# Designing an antibody Fv against an Imm45 family immunity protein

The target was an Imm45 family immunity protein from Herbaspirillum.

Target sequence: MDSDSHEKSLMSWQKLLTADLEEIAAGSVFRVKAQWPYEEFVDLMLVYLPGENTLHALIVCTGMKAGRVLVKLPLASDCGGRAISKDWIVENWNEWIYPDSLIADVLVTRRYEVSF

Starting Fv, with heavy (H:) and light (L:) chains each numbered sequentially: VH: QITLKESGPTLVKPTQTLTLTCTFSGFSIAEDDLVHSWIRQPPGKALEWLASIYDNDAKANNPSLKSRLTVTKDTSKNQVVLTMTNMDPVDTATYYCARGDNVVLQPFVIKVWGQGTLVTVSS VL: DIQMTQSPSSLSTSVGDRVTITCRASQGISINLAWYQQKPGKAPKLLIYAASKLQSGVASRFSGSGSGTDFTFTISSLQPEDVATYFCQQYYEPPYTFGQGTKLEIK

In silico complex, binder last:
């Protein structure tokens, strides 16, 4: 039993579609396959960004367009606690987020890890 | 006010090289999220995409014309240039320059077209 | 290369009628499909992108639907100014390809 490994946070990527999650908290990162001529993969972070008819947004974290707000998500995505519904984002991925990515290929992780 | 204007010769002899220039005003072609394209339309026929140059300077050329096409940007003149070698009468068409943008890390949509310039290739 | 096939190639109908044009892709293009209107002697004008989204400033009688390989463009009530040739275009991957066009006329 490797119980001591929990003393340090480990960054692990899961497939979004099959991740054992009901909610995706702000700070979580999605890794998506980008389209040529851009990077092969791009990371998107879920952020809490309240505004008119929105509570959350995705920002681009990597690649040429890093620092951009990709999309502001509708209130229907919210499930409280500064989190969104996994079911909502899976069902709405192609319409709201990235129409040319296969949902089965989207990876998610809880947060970036920093080592000192 | 955004405008796109094609310029160049309207008559070209077979085997000659065509150079078309698209001049943009009302915005800078160096802006992010812009993609510039050339499209042609032979008289009475379908539109044919020729080439695109992306905001990261990547280029895509129609593979049916691959080595004949060169597309470049000249940001100091706010121009995009198409060069097409070894012209043939079948290349007679209206040539359009166009601008597209993308909102998401995905394929761009052509939104703004120039008025087009007819290029006739004949002896 | 992704081939785009439009149907019909021409259509003649009356003012006020509903117009339907279809476009089929030779492979899946998700929703990366645009519809353009081209009047004689003019450049194309974007009407619809992402299969169903209306471009800013375009009349609401124009609509689109579909995903994958099968797409439909509709004019709910034909107006005289809608006489034009209509093209679909996939922008999923290069080479970006257009349908052959549908010439729309009024009887």
């Amino acid at each position: 039993m490797d119980s001591d490994s929990h003393e340090k946070s480990l960054m692990s990527w899961q497939k979004l579609l099959t991740a054992d999650l009901e909610e995706i908290a702000a700070g979580s990162v999605f890794r998506v396959k980008a389209q040529w001529p851009y990077e092969e993969f791009v990371d998107l972070m879920l952020v809490y960004l309240p505004g008119e008819n929105t509570l959350h947004a995705l920002i681009v974290c990597t690649g040429m367009k890093a620092g951009r707000v990709l999309v502001k998500l509708p209130l229907a995505s919210d499930c409280g606690g500064r989190a969104i519904s996994k079911d909502w984002i899976v069902e709405n991925w192609n319409e709201w987020i990235y129409p040319d990515s296969l949902i089965a290929d989207v990876l998610v992780t809880r947060r970036y890890e920093v080592s000192f | 006010q955004i405008t796109l204007k094609e310029s160049g010769p309207t008559l070209v002899k077979p085997t000659q090289t065509l150079t078309l220039t698209c001049t943009f005003s009302g915005f800078s072609i160096a802006e992010d999220d812009l993609v510039h394209s050339w499209i042609r339309q032979p008289p009475g026929k379908a539109l044919e995409w020729l080439a695109s140059i992306y905001d990261n300077d990547a280029k895509a050329n129609n593979p049916s014309l691959k080595s004949r096409l060169t597309v470049t940007k000249d940001t100091s003149k706010n121009q995009v240039v198409l060069t097409m070698t070894n012209m043939d009468p079948v290349d007679t068409a209206t040539y359009y320059c166009a601008r597209g943008d993308n909102v998401v890390l995905q394929p761009f949509v052509i939104k703004v077209w120039g008025q087009g310039t007819l290029v006739t290739v004949s002896s | 290369d992704i081939q785009m096939t439009q149907s019909p190639s021409s259509l003649s109908t009356s003012v006020g009628d509903r117009v339907t044009i279809t476009c089929r892709a030779s492979q899946g293009i998700s929703i990366n499909l645009a519809w353009y209107q081209q009047k004689p002697g003019k450049a194309p004008k974007l009407l619809i992108y992402a299969a169903s989204k209306l471009q800013s400033g375009v009349a609401s009688r124009f609509s689109g639907s579909g995903s994958g390989t099968d797409f439909t463009f509709t004019i709910s009530s034909l107006q005289p100014e809608d006489v034009a040739t209509y093209f679909c275009q996939q922008y999923y991957e290069p080479p970006y390809t257009f349908g052959q066009g549908t010439k729309l006329e009024i009887k």

All structures and outcomes here were computed rather than measured, and real binding may differ.

## The heavy-chain loops around Tyr38 and Lys65

The first design combined H:K59E and H:N102L and was predicted to bind about as tightly as the starting Fv. In CDR-H3, H:Asn102 had hydrogen bonded to the target's Tyr38 (target residues carry no prefix), and leucine lay against that residue instead. H:59, in CDR-H2, only grazed Trp36 with either charge. Nonpolar contact may have made up for the lost bond. The starting Fv remained the parent sequence.

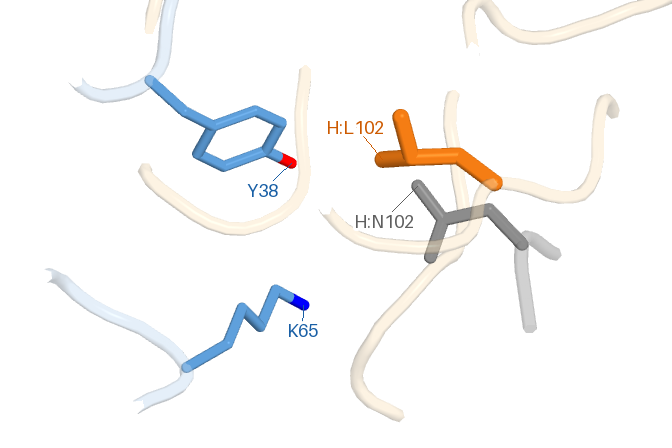
H:N102L beside Tyr38 and Lys65, with the old side chain in gray, the new one in orange and target residues in blue. The close-ups each come from a single predicted structure, whose polar contacts are dashed; the text counts only contacts that most of the models share.

H:N102S with L:E93S was computed to be neutral and was not kept. The small serine at H:102 hydrogen bonded to both Tyr38 and Lys65, while L:93 in CDR-L3 made no consistent contact before or after. The extra hydrogen bond brought no evident gain, perhaps because it only replaced one to water.

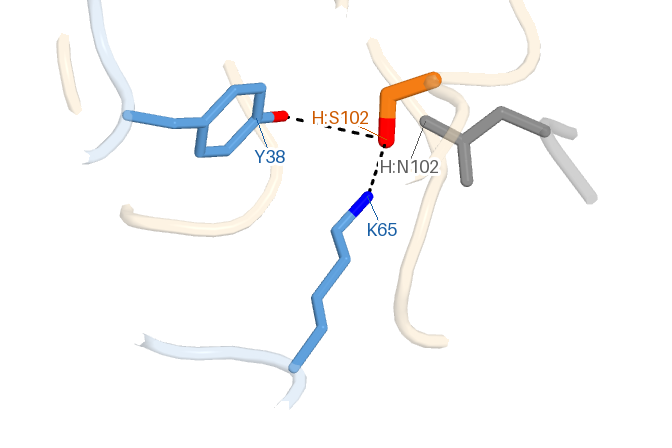
H:N102S with the target's Tyr38 and Lys65.

Two CDR-H3 substitutions, H:V104S and H:P107T, left predicted binding essentially unchanged. H:104 exchanged a hydrophobic contact with Leu70 for a hydrogen bond to Asp100, and H:Thr107 only brushed Asp100. H:Leu105 took over the Leu70 contact, but the salt bridge from H:Asp55 to Lys65 and the bond from H:Asn102 to Tyr38 disappeared. Gains and losses apparently cancelled, and the parent sequence stood.

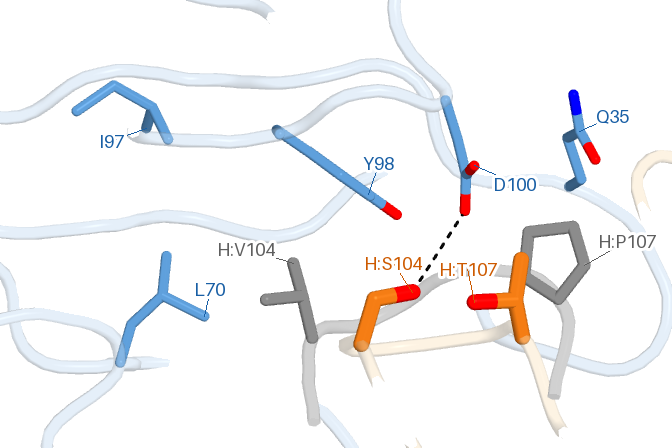
H:V104S and H:P107T among Gln35, Leu70, Tyr98 and Asp100.

The design carrying H:D33Q and H:D55W was predicted to bind far more weakly and was dropped. H:Asp33 in CDR-H1 had formed salt bridges with Lys65 and Arg68, while H:Asp55 in CDR-H2 had paired with Lys65 and hydrogen bonded to Tyr38. The variant could not be placed reliably on the target. Removing both charges from this basic patch was a plausible cause, as was the bulk of tryptophan.

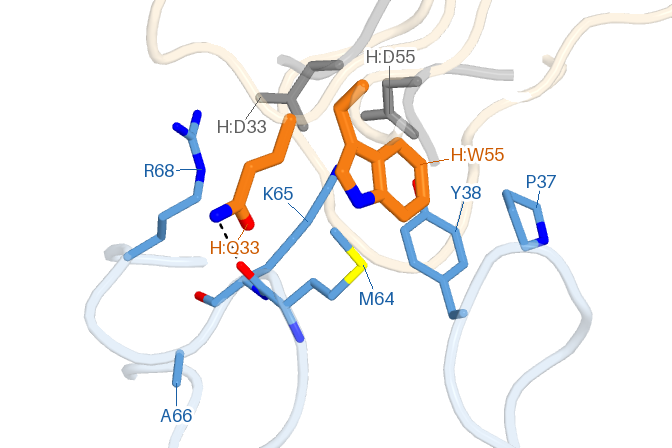
H:D55W and H:D33Q with Tyr38, Met64, Lys65 and Arg68.

## The Pro99 to Leu102 loop and the light chain

Next came H:P107T with L:I31L, a pair predicted to stabilize the complex. In CDR-L1, L:Ile31 had rested on Pro99, whereas leucine, which branches farther from the backbone, reached Asp100 and Leu102. H:Thr107 settled against Gln35, which proline had scarcely met. L:Asn32 gained a hydrogen bond to Gln35, L:Ala50 met Asp100, and L:Pro94 met Trp36 as H:Ala58 left it. Broader engagement of the light chain probably helped, and both substitutions entered the parent sequence.

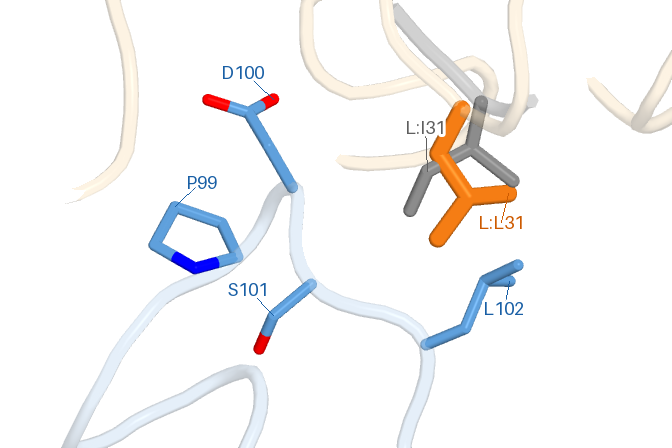
L:I31L near Pro99, Asp100 and Leu102, with the old binder superimposed on the new pose.

Against this new parent sequence, H:N102I with L:A50N underperformed in silico and was set aside. Isoleucine still touched Tyr38 but lacked the hydrogen bonds that H:Asn102 now made to Tyr38 and, through its backbone, to Lys65. In CDR-L2, L:Ala50 had fitted against Pro99 and Asp100, whereas asparagine hardly reached Pro99. The pose shifted, and L:Leu31 and L:Asn32 lost their new contacts. Since leucine and serine had been tolerated at H:102, suspicion fell on L:A50N, although isoleucine's branching could also have mattered.

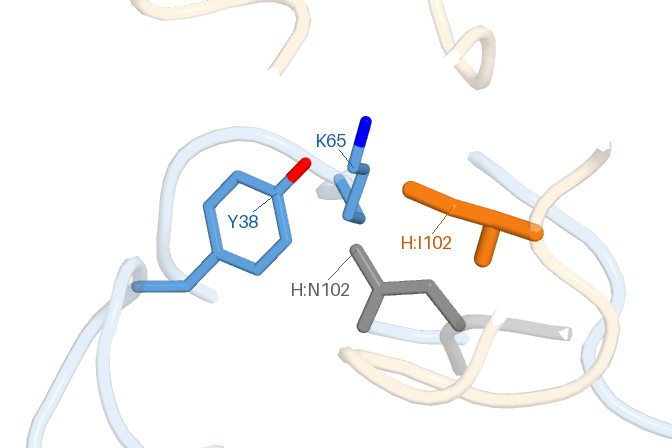
H:N102I next to Tyr38 and Lys65.

H:D55Q together with L:K53Y was computed to be unfavorable. In CDR-L2, tyrosine turned lysine's glancing contacts into packing against Asn94 and Pro99 and a hydrogen bond to the Glu95 backbone. Glutamine at H:55, however, held neither Tyr38 nor Lys65, and its neighbors H:Tyr54 and H:Asn56 lost contact with Trp36 and Tyr38, respectively. The loosening of CDR-H2 seemed to outweigh the new contacts, and neither substitution was kept.

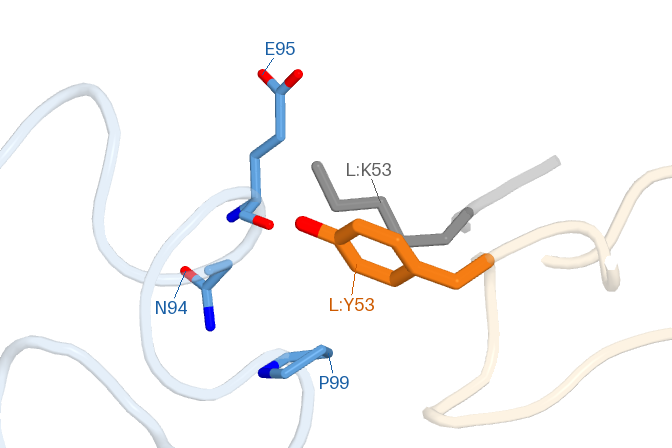
L:K53Y with Asn94, Glu95 and Pro99.

## Arg68 and the acidic residues of CDR-H1

With H:D33S and L:Y92D, the Fv was predicted to bind much more weakly, so the parent sequence stayed. No trustworthy pose emerged. Serine could not replace the salt bridges from H:Asp33 to Lys65 and Arg68. L:Tyr92 had bonded to Gln35 through its backbone, which aspartate could in principle also do, so the lost heavy-chain charge was the likelier cause.

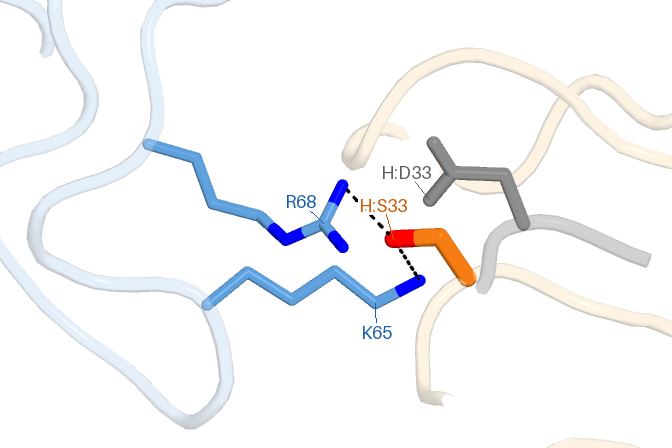
H:D33S with Lys65 and Arg68.

H:D32W plus L:L31T was predicted to destabilize the complex severely and was discarded. H:Asp32 had formed a salt bridge with Arg68, and L:Leu31 had lain against Asp100 and Leu102. Tryptophan removed a charge, and threonine offered a shorter, more polar side chain. Either could have been responsible, and the binding mode was too uncertain to interpret.

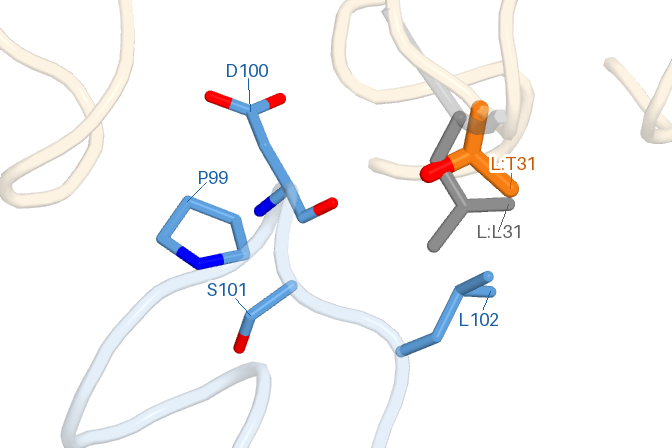
L:L31T near Pro99, Asp100 and Leu102, with the variant superimposed on the parent sequence's pose.

## CDR-H3 between Gln35 and Tyr98

Introducing two tyrosines, H:Q106Y and L:A50Y, was computed to be strongly unfavorable, and neither was retained. H:Gln106 had only skimmed Gln35 and Asp100, whereas L:Ala50 had sat directly against Pro99 and Asp100. A ring in place of that methyl group may have crowded the loop, or the hydroxyl at H:106 may have been poorly accommodated. Without a dependable pose, both ideas remained conjecture.

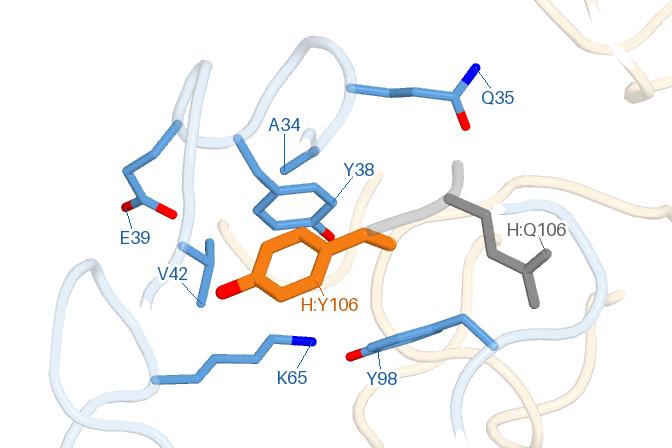
H:Q106Y among Ala34, Tyr38, Val42 and Tyr98, with the variant overlaid on the parent sequence's pose.

The pair H:V103D and H:Q106G was predicted to bind more weakly and was not carried forward. H:Val103 had made marginal contact with Leu70, while aspartate leaned on Tyr98 and made a backbone hydrogen bond to Lys65. H:Gly106 touched the target only lightly, and L:Asn32 lost its bond to Gln35. These contacts did not clearly explain the result, though a more flexible loop or a partly buried carboxylate could have been costly.

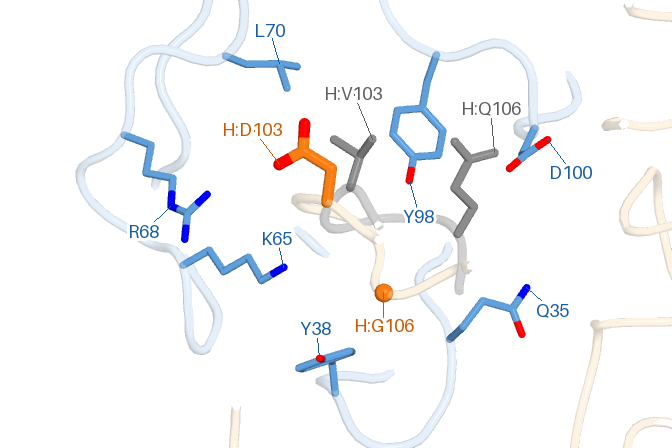
H:V103D and H:Q106G with Gln35, Tyr38, Lys65, Leu70 and Tyr98.

## The Trp36 to Tyr38 patch and the Asp100 loop

H:D32E with H:Y54F outperformed the parent sequence in silico, and both were adopted. The longer glutamate preserved the salt bridge to Arg68. Phenylalanine kept the tyrosine's contacts with Trp36 and Pro37 and added Tyr38, suggesting that this ring-rich patch had no need of the hydroxyl. H:Gln106 also gained a backbone hydrogen bond to Tyr98. The benefit could not be assigned to either substitution alone.

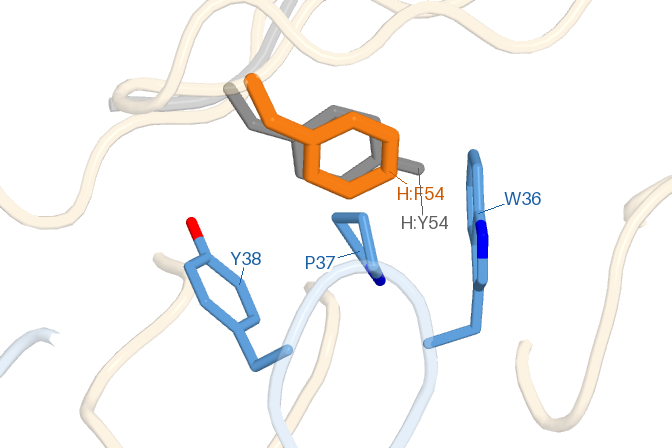
H:Y54F beside Trp36, Pro37 and Tyr38.

Combining H:F108Y with the reversion L:L31I was predicted to destabilize the complex, and the parent sequence was retained. H:Phe108 had made no lasting target contact, and tyrosine merely grazed Tyr38. Isoleucine at L:31 kept Asp100 but lost Leu102, and H:Asn56 came away from Tyr38. This fitted the idea that leucine's reach mattered, although the added hydroxyl may have contributed.

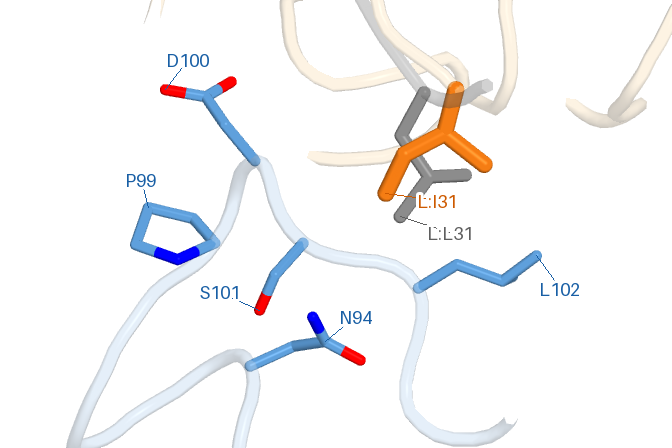
L:L31I with Pro99, Asp100 and Leu102.

The design with H:D55T and H:A60G underperformed by a wide margin in silico and was dropped. Its position on the target was unresolved. Threonine lacked the charge with which H:Asp55 had held Lys65, and glycine removed the methyl group from H:Ala60, which had contacted Trp36. Every design replacing H:Asp55 had fared worse, though always with a second substitution.

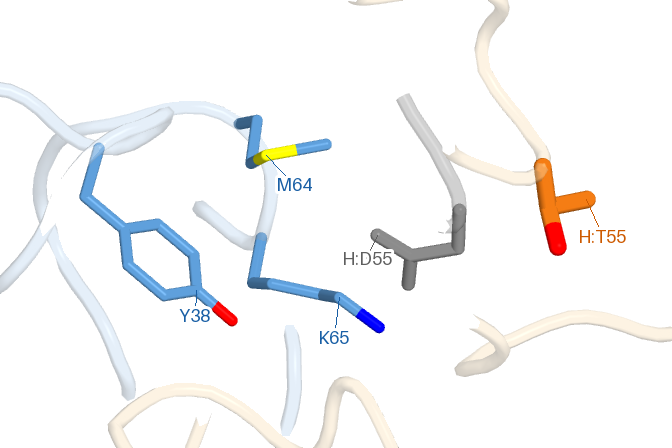
H:D55T with Tyr38, Met64 and Lys65.

With H:Q106F and L:N32K, the Fv was predicted to bind more tightly, and both were kept. H:Gln106 had by then lain against Tyr98 and Asp100, whereas phenylalanine nestled among Ala34, Tyr38, Val42 and Tyr98, a largely hydrophobic site. L:Lys32 preserved asparagine's hydrogen bond to Gln35 and added a salt bridge to Asp100. H:Val104 moved from Val60 and Lys65 to Tyr98, and H:Asn102 lost its backbone bond to Lys65. Burial of the ring, the new charge pair or both probably outweighed those losses.

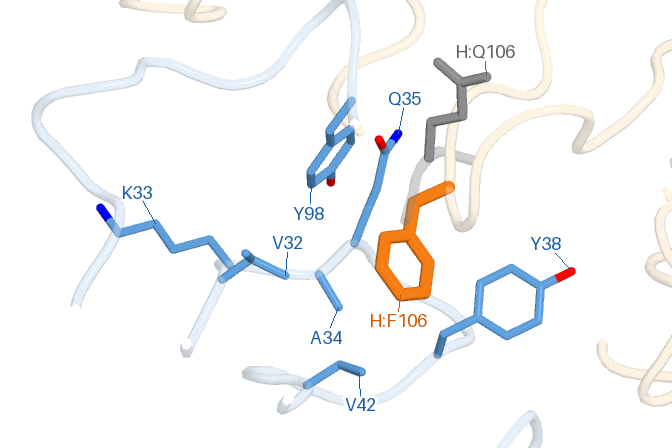
H:Q106F among Ala34, Tyr38, Val42 and Tyr98.

## The whole interface

That last design was the best overall and was predicted to bind far more tightly than the starting Fv. It carried H:D32E, H:Y54F, H:Q106F, H:P107T, L:I31L and L:N32K, and its interface was modelled with confidence.

Final sequence: VH: QITLKESGPTLVKPTQTLTLTCTFSGFSIAEEDLVHSWIRQPPGKALEWLASIFDNDAKANNPSLKSRLTVTKDTSKNQVVLTMTNMDPVDTATYYCARGDNVVLFTFVIKVWGQGTLVTVSS VL: DIQMTQSPSSLSTSVGDRVTITCRASQGISLKLAWYQQKPGKAPKLLIYAASKLQSGVASRFSGSGSGTDFTFTISSLQPEDVATYFCQQYYEPPYTFGQGTKLEIK

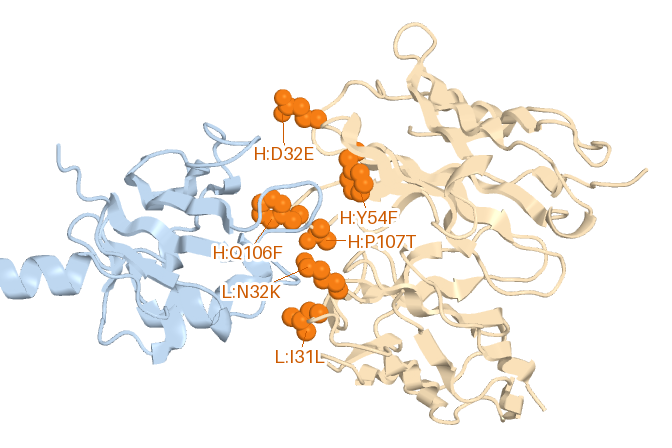
The final complex, with the target in pale blue, the binder in pale orange and side chains that differ from the start as orange spheres.

Because substitutions always came in pairs, the preferences of single positions remained inferences. The predictions favored acidic side chains facing Lys65 and Arg68: aspartate at H:33 and H:55, and glutamate or aspartate at H:32. They favored nonpolar groups on the target's hydrophobic surfaces, with H:Phe54 against Trp36, Pro37 and Tyr38, H:Phe106 between Tyr38 and Tyr98, and the unvaried H:Leu105 against Leu44 and Leu70. Around Asp100, they favored leucine at L:31 to reach Leu102, a small alanine at L:50, lysine at L:32 for a salt bridge and threonine at H:107 for a hydrogen bond.

The changes to avoid, on these predictions, were removing the acidic groups, enlarging L:Ala50, putting a β-branched residue at L:31 and, less certainly, placing glycine or tyrosine at H:106. Extra hydrogen bonds from serine at H:102 or H:104 came with no computed advantage.